# Minibinder variants against a clostridial protein-tyrosine-phosphatase

The target was a protein-tyrosine-phosphatase from Clostridia.

Target sequence: MKILFVCTGNTCRSPMAEAIFNKLNNNLDHSAYSAGISVIDEDFTTKNSSIVIMEKIGQDISKRKAVFLTEELLQKYDLILTMTLSHKLYIVQHYTDLSNNVYTLNEYVGIEKDILDPFGGNLSIYIETFKNLEESISLLLKKLEKDNSVTKKS

Starting binder sequence: MKSIKSSKNMTKKEKIKYILRRIIFQALRFISYLKRNPGVDKELLKILNEIEKILLALFAFINNQ

A model of the two together, with the target as the first chain:
Amino acid sequence: MKILFVCTGNTCRSPMAEAIFNKLNNNLDHSAYSAGISVIDEDFTTKNSSIVIMEKIGQDISKRKAVFLTEELLQKYDLILTMTLSHKLYIVQHYTDLSNNVYTLNEYVGIEKDILDPFGGNLSIYIETFKNLEESISLLLKKLEKDNSVTKKS
Amino acid sequence: MKSIKSSKNMTKKEKIKYILRRIIFQALRFISYLKRNPGVDKELLKILNEIEKILLALFAFINNQ
Repeated sequence: MKILFVCTGNTCRSPMAEAIFNKLNNNLDHSAYSAGISVIDEDFTTKNSSIVIMEKIGQDISKRKAVFLTEELLQKYDLILTMTLSHKLYIVQHYTDLSNNVYTLNEYVGIEKDILDPFGGNLSIYIETFKNLEESISLLLKKLEKDNSVTKKS
Repeated sequence: MKSIKSSKNMTKKEKIKYILRRIIFQALRFISYLKRNPGVDKELLKILNEIEKILLALFAFINNQ
């Protein structure tokens, strides 16, 4: 299953989610990528996000450029997981025919809150965001394993 | 649209659109900062979510012009 994580700028939450998923995933049929709804060209992963990912999972994402969400990207991915309800509603409204597989990450895994932008916070807020993403992505991987047994693979 | 132009070769229209998108992006970040405030109750959160929705749509509108 190909998964697309979506946030606003693709510089913090969704690059962290991408990195966490690809680190924790043991199934070669699953992969993750990420994009932003409102991307500014030439923006990179934020400094604090890069620090947290390096410290927690040993990956350097500091030179990752933000990726703009496009119709073509939505067509390439099997599951679209947004950080917030507002992101989900944006995709549903602007890409109605391509939105049958769009959820918030947390609603998809049974958590009732959004994953908020740590902007304006210190490093500890970014660590809290990482922990929330790690919890949700761990649940996502369990859900994907259960769906694999239903769809008869692995 | 096309992604081939560097910032130094942008038309005046493209530069204004870039500035407007940057302004809206910063507003979106500020809305998210406010939503993390412990003083935000359920009613205020609903208002902030509606503002976020409008800003996302405005960004997209400008991007498509």

All structures and effects on binding were predicted by computer, not measured.

## Tyrosine in place of Ala57

With tyrosine in place of the binder's Ala57, predicted binding held steady. In helix 3, both side chains only grazed the target's Tyr90 and His94, so the ring added little contact. The starting design remained the reference, the best design so far and the base for the next variant.

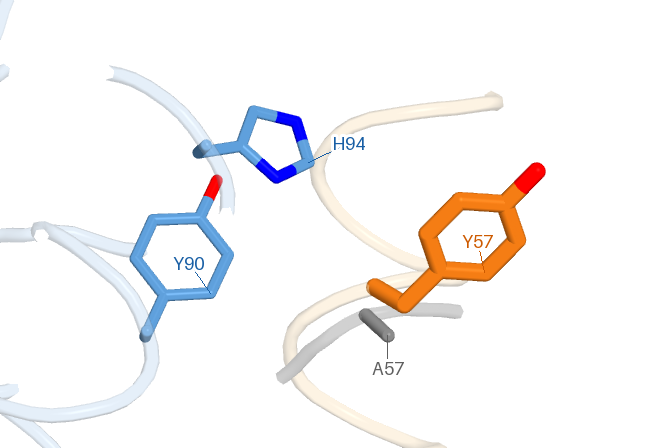
Tyrosine (orange) in place of Ala57 (gray), with target residues Tyr90 and His94 (blue). Here and below, any dashes link polar atoms that lie close in one sampled model; the text counts only contacts that most of the models share.

## Lysine in place of Glu52

The variant with lysine in place of Glu52 lost predicted affinity and was set aside. Glu52, in helix 3, had touched and hydrogen-bonded to the target's Ser86; the variant could not be placed reliably. Lysine reverses the charge and cannot accept a hydrogen bond, either of which may have mattered.

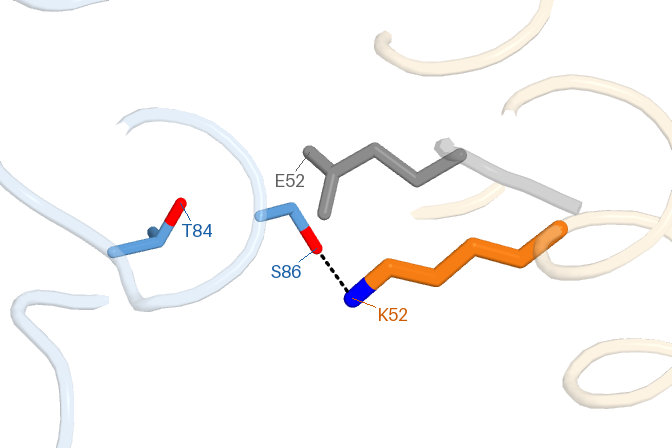
Lysine in place of Glu52, with target Thr84 and Ser86.

## Aspartate in place of Phe25, glutamine in place of Arg36

When aspartate replaced Phe25 and glutamine replaced Arg36, both in helix 2, the modelled complex was far weaker and its geometry uncertain. Phe25 had rested against the target's Thr8, Gly9 and Ile40. Arg36 had lain along target Leu116 and Pro118, hydrogen-bonding to the backbone from Asp117 to Phe119. Burying a charge beside the target's Ile40 would plausibly be costly, but neither swap was isolated. Both were dropped.

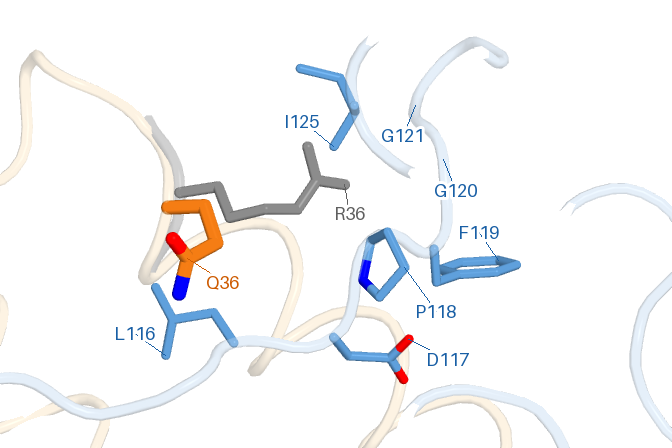
Glutamine in place of Arg36, overlaid on the earlier pose, with target Leu116 through Gly121.

## Phenylalanine in place of Leu56

With phenylalanine in place of Leu56, predicted binding rose. From helix 3, leucine had met the target's Ile37, Ser86 and Tyr90. The ring kept those partners and also reached target Thr8 and His87, suggesting that it filled the site more completely. This variant became the reference.

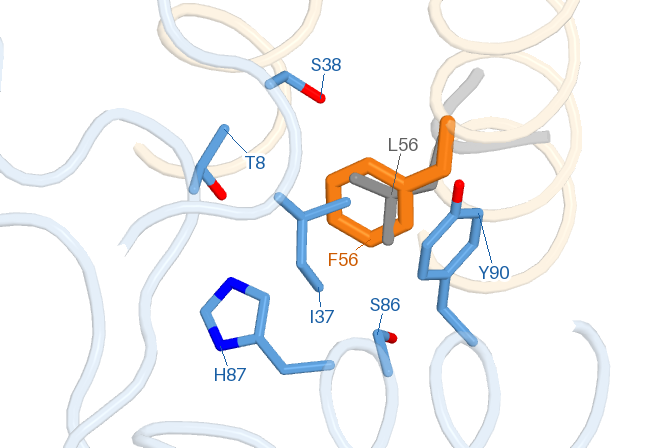
Phenylalanine in place of Leu56, with target Thr8, Ile37, Ser86, His87 and Tyr90.

## Methionine in place of Phe30, leucine in place of Tyr33, valine in place of Glu52

The variant with methionine in place of Phe30, leucine in place of Tyr33 and valine in place of Glu52 lost predicted affinity and was discarded. In helix 2, Phe30 had brushed the target's Phe119, while Tyr33 had covered that residue and its neighbor Gly120. No dependable arrangement emerged for the variant. Valine cannot make Glu52's hydrogen bond to target Ser86, a possible cause that could not be separated from the loss of the rings.

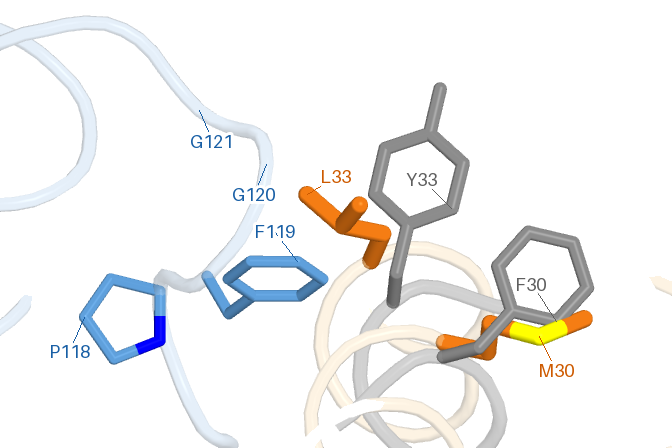
Leucine in place of Tyr33 and methionine in place of Phe30, overlaid on the earlier pose, with target Pro118 through Gly121.

## Leucine in place of Tyr33, glutamine in place of Arg36, lysine in place of Asn63

When leucine replaced Tyr33, glutamine replaced Arg36 and lysine replaced Asn63, the modelled complex was about as tight, and the reference stood. Leu33 only skimmed the target's Phe119, and Gln36 retained just the contact with target Leu116 and the bond to the Asp117 backbone. Near the end of helix 3, Lys63 leaned on target Phe68, which asparagine had scarcely reached. Either the lost contacts mattered little or this gain offset them.

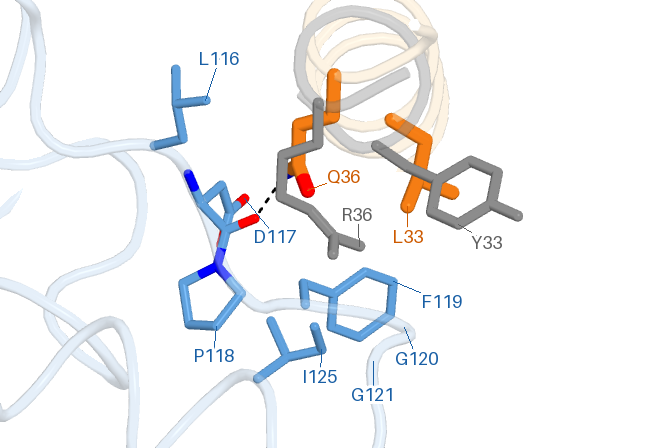
Glutamine in place of Arg36 and leucine in place of Tyr33, with target Leu116 through Gly121.

## Glutamate in place of Phe59

With glutamate in place of Phe59, predicted binding dropped, and the swap was not kept. This helix 3 ring had lain against Ser38 and Ile40 in a target loop. The variant's position was uncertain, but a carboxylate was probably a poor substitute for a broad nonpolar surface.

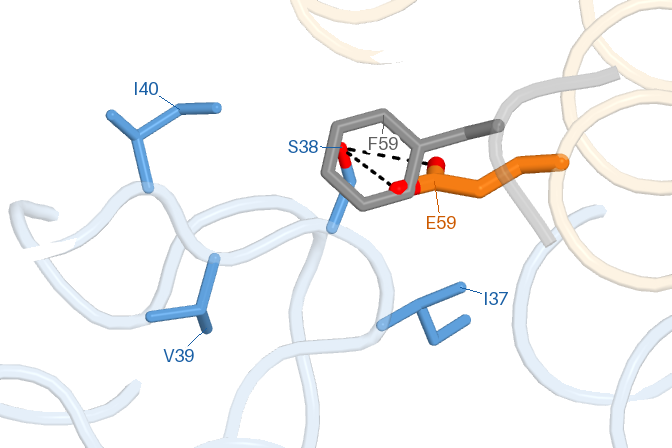
Glutamate in place of Phe59, with target Ile37 through Ile40.

## Tyrosine in place of Lys8, histidine in place of Phe59

The variant with tyrosine in place of Lys8 and histidine in place of Phe59 lost predicted affinity and had no well-defined fit. Lys8, in helix 1, had made no lasting target contact. Suspicion therefore fell on the smaller, more polar histidine facing target Ser38 and Ile40, although it was not tested alone. Neither swap went forward.

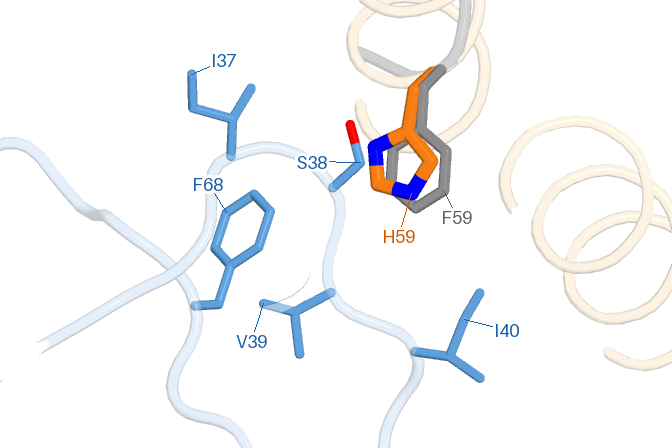
Histidine in place of Phe59, overlaid on the earlier pose, with target Ile37 through Ile40 and Phe68.

## Alanine in place of Leu28, glutamate in place of Arg29, lysine in place of Arg36

When helix 2 received alanine in place of Leu28, glutamate in place of Arg29 and lysine in place of Arg36, the complex was about equal in predicted strength, but the binder sat differently. Leu28 had touched target Thr8, and Arg29 target Phe119. Glu29 now hydrogen-bonded to the target's Thr8 and His87 and formed a salt bridge with its Arg13, though close to its like-charged Asp117.

Ala28 made only glancing contact, as did Lys36, which lacked arginine's backbone bonds. Gains and losses seemed to cancel in the new arrangement, and the reference was retained.

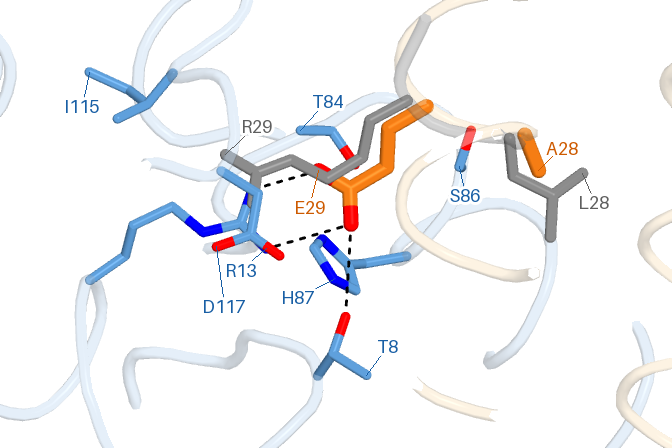
Glutamate in place of Arg29 and alanine in place of Leu28, with the old binder overlaid on the new pose beside target Thr8, Arg13, Ser86, His87 and Asp117.

## Glutamate in place of Arg21 and Arg36

With glutamate in place of both Arg21 and Arg36, predicted binding dropped sharply, and no trustworthy placement was found. Arg21, in helix 2, had only grazed the target's Val39 and Ile40. At position 36, glutamate could not donate hydrogen bonds to the target backbone and might have been repelled by target Asp117. The shift in overall charge could also have contributed. Both swaps were dropped.

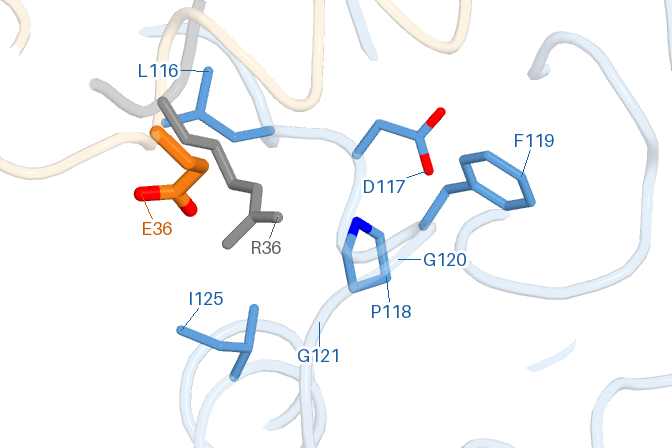
Glutamate in place of Arg36, with target Leu116 through Gly121.

## Tyrosine in place of Ala57, arginine in place of Asn63

The variant with tyrosine in place of Ala57 and arginine in place of Asn63 gained predicted affinity and became the reference. Both old residues had hardly reached the target. Tyr57 now settled against the target's Tyr90 and His94, while Arg63 bonded to its Val39 backbone, formed a salt bridge with its Asp41 and lay against its Phe68.

Tyrosine alone had been neutral earlier, which pointed toward the long, charged arginine. That test preceded the binder's Phe56, however, and the tyrosine now made closer contact, so both may have helped.

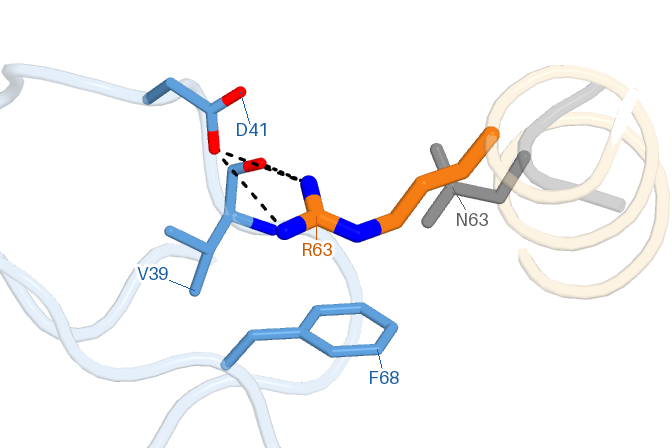
Arginine in place of Asn63, with target Val39, Asp41 and Phe68.

## Leucine in place of Ala60

When leucine was introduced in place of Ala60, the modelled complex was tighter. Alanine, in helix 3, had only brushed the target's Tyr90 in the reference. Leucine reached target His94, probably covering surface that a methyl group could not. Elsewhere, the binder's Phe30 closed onto target Phe119. The swap was carried forward.

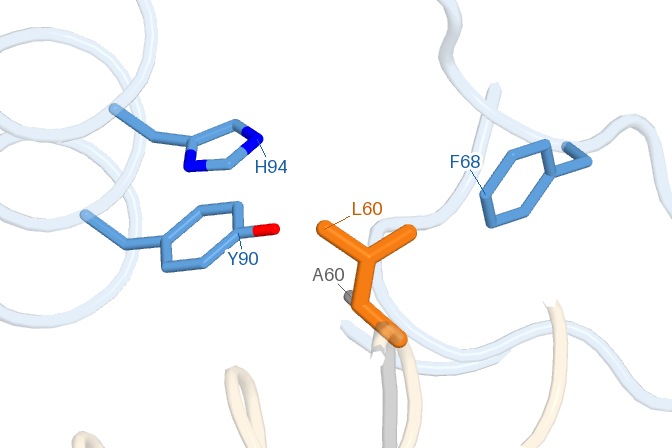
Leucine in place of Ala60, with target Phe68, Tyr90 and His94.

## Glutamine in place of Arg36, serine in place of Asp41, valine in place of Ile62

With glutamine in place of Arg36, serine in place of the binder's Asp41 and valine in place of Ile62, predicted binding rose, and all three entered the reference. Gln36 held the target's Leu116 and Asp117, still bonding to the latter's backbone, but gave up Pro118 and Phe119. Binder positions 41, in a loop, and 62, in helix 3, had no consistent target contact before or after.

The binder's Ser32 and Lys35 gained hydrogen bonds to target Asp117 and Ser86, respectively, while its Phe30, Tyr33 and Phe56 lost some packing. These mixed changes did not single out a cause.

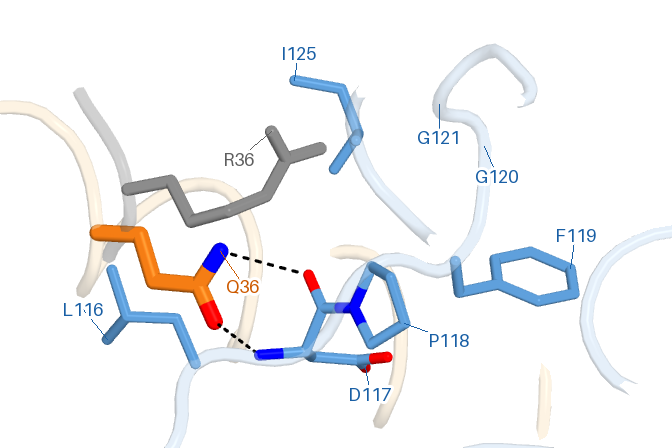
Glutamine in place of Arg36, with target Leu116 through Gly121 and Ile125.

## Glutamine in place of Phe25

The variant with glutamine in place of Phe25 kept about the same predicted affinity and was not adopted. The ring had covered target Gly9 and Ile40; glutamine stayed on Ile40 and hydrogen-bonded to the target's Ser38 backbone. The binder's Ser32 lost its bond to target Asp117. A neutral amide could apparently trade some packing for a hydrogen bond here.

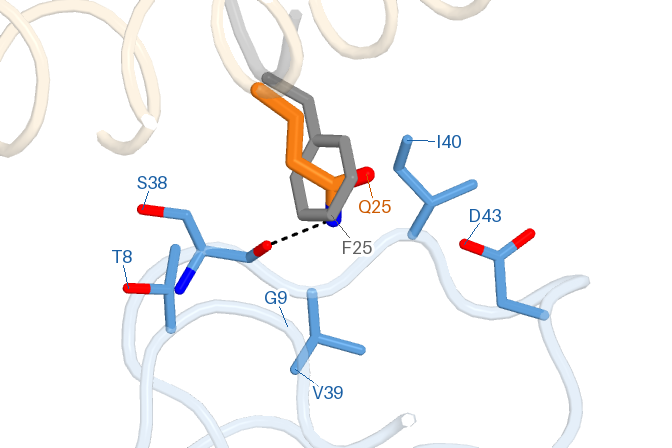
Glutamine in place of Phe25, with target Thr8, Gly9, Ser38 and Ile40.

## Methionine in place of Arg22

When methionine was introduced in place of Arg22, the modelled complex was weaker, so arginine stayed. Both side chains reached from helix 2 to the target's Ile40, but only arginine formed a salt bridge with its Asp43. That charge pair was the likely difference, and renewed contact between binder Phe56 and target His87 did not compensate.

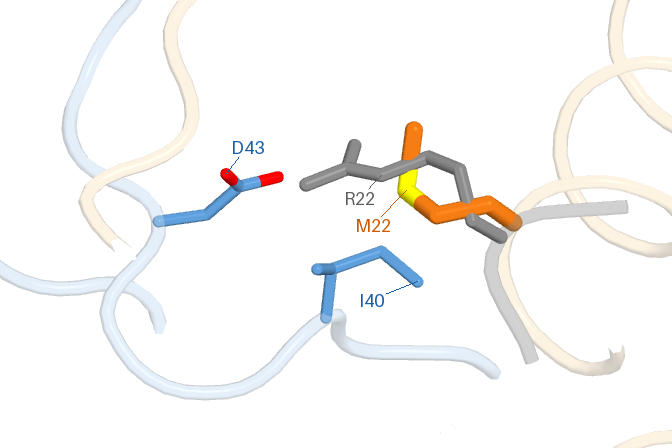
Methionine in place of Arg22, with target Ile40 and Asp43.

## Glutamine in place of Arg21, isoleucine in place of Lys53

With glutamine in place of Arg21 and isoleucine in place of Lys53, predicted binding rose, giving a new reference. Gln21 rested on target Ile40, which arginine had merely skimmed. In helix 3, Lys53 had grazed target Gln93, whereas Ile53 fitted against the target's Leu89 and Tyr90, suitable partners for a nonpolar side chain.

The binder's Phe25 also gained packing on target Thr8, and its Asn49 and Glu52 on target Ser86. Its Ser32 and Lys35 lost their hydrogen bonds, and Gln36 some packing. Better coverage plausibly outweighed these losses, though neither swap could be credited alone.

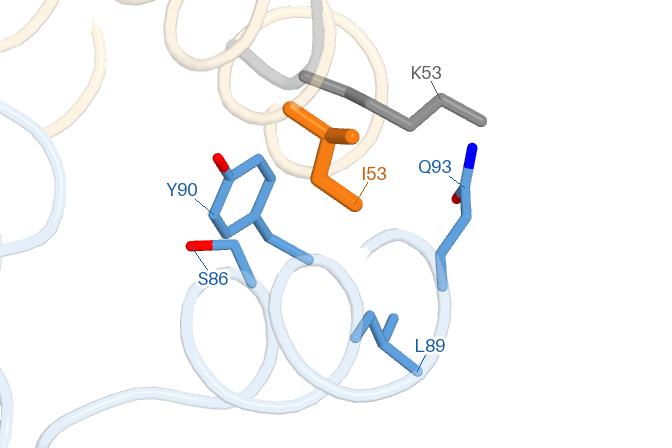
Isoleucine in place of Lys53, with target Ser86, Leu89, Tyr90 and Gln93.

## Tryptophan in place of Gln26, isoleucine in place of Glu52, lysine in place of Phe56

The variant with tryptophan in place of Gln26, isoleucine in place of Glu52 and lysine in place of Phe56 lost a great deal of predicted affinity and was discarded. The binder shifted: position 26, in helix 2, brushed target Ser86 instead of Phe119, and Ile52 made no stable contact. Lys56 met target Ile40, abandoning the ring's site among target Ile37, Ser86, His87 and Tyr90. Losing that packing together with Glu52's hydrogen bond may have unseated helix 3, although the bulky tryptophan could have contributed.

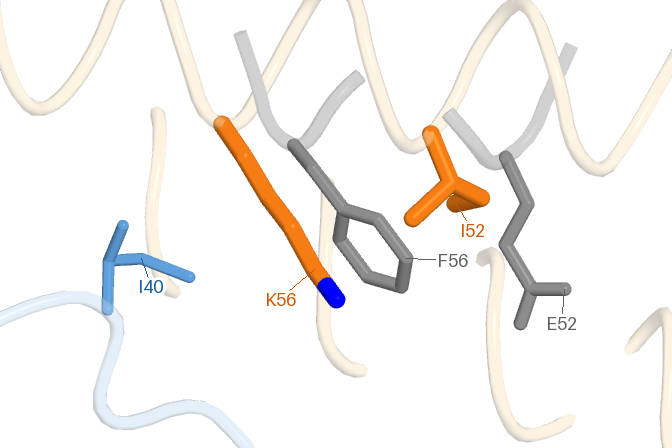
Lysine in place of Phe56 and isoleucine in place of Glu52, with the old binder overlaid on the new pose beside target Ile40.

## Valine in place of Ile31

When valine was introduced in place of Ile31, the predicted strength of the complex was essentially no different. Neither side chain at this helix 2 position engaged the target consistently, so trimming it probably mattered little. The reference stood.

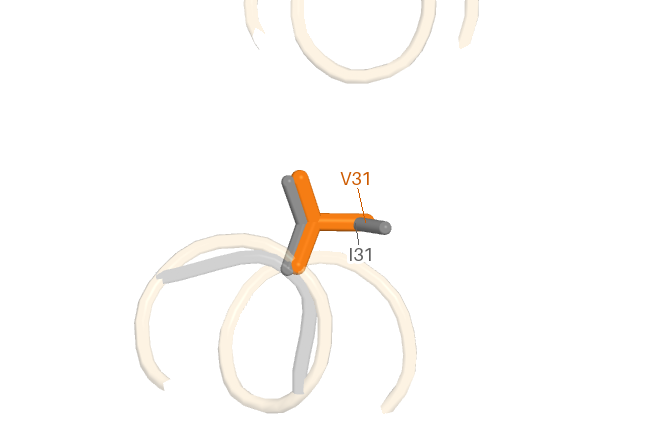
Valine in place of Ile31, with no target residue near enough to draw.

## The final design and what the target favors

The best design was the reference established by Gln21 and Ile53, which also carried Gln36, Ser41, Phe56, Tyr57, Leu60, Val62 and Arg63. Its predicted binding was far better than the starting design's, and its interface was modelled with confidence.

Final binder sequence: MKSIKSSKNMTKKEKIKYILQRIIFQALRFISYLKQNPGVSKELLKILNEIEIILFYLFLFVRNQ

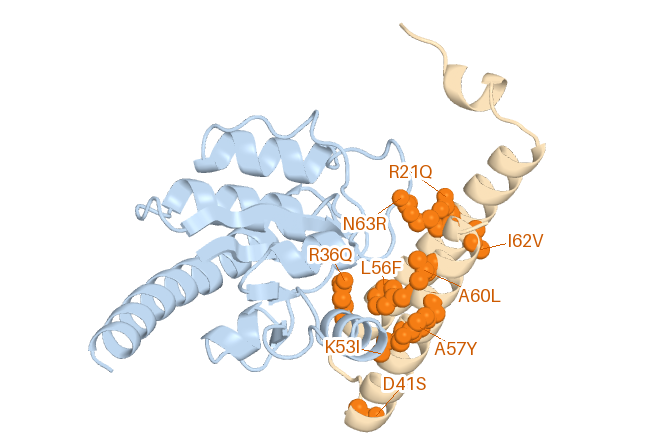
The final complex, with the target pale blue, the binder pale orange and side chains changed from the start as orange spheres.

The predictions favored large nonpolar or aromatic side chains on helix 3, facing the target helix from Ser86 to His94. Phenylalanine at binder position 56 and leucine at 60 each helped as single swaps, while Ile53 and Tyr57 arrived in favorable pairs. Alongside them, Glu52 hydrogen-bonded to target Ser86, and every variant that replaced it fared worse.

Around the target's Ile40 loop, the predictions favored packing flanked by salt bridges. The binder's Tyr18, Gln21, Phe25 and Phe59 supplied the packing, with glutamine tolerated at 25. Arg22 paired with target Asp43 and Arg63 with target Asp41, though only Arg22 was tested alone. At the target's Leu116 to Phe119 loop, binder Arg29 lay against Phe119, and either arginine or glutamine at 36 could donate a hydrogen bond to the backbone.

The predictions argued most directly against lysine at binder position 52, glutamate at 59 and losing the positive charge at 22. Aspartate at 25, glutamate at 21 or 36, lysine at 56 and histidine at 59 also looked best avoided, although each appeared only in combination with other swaps.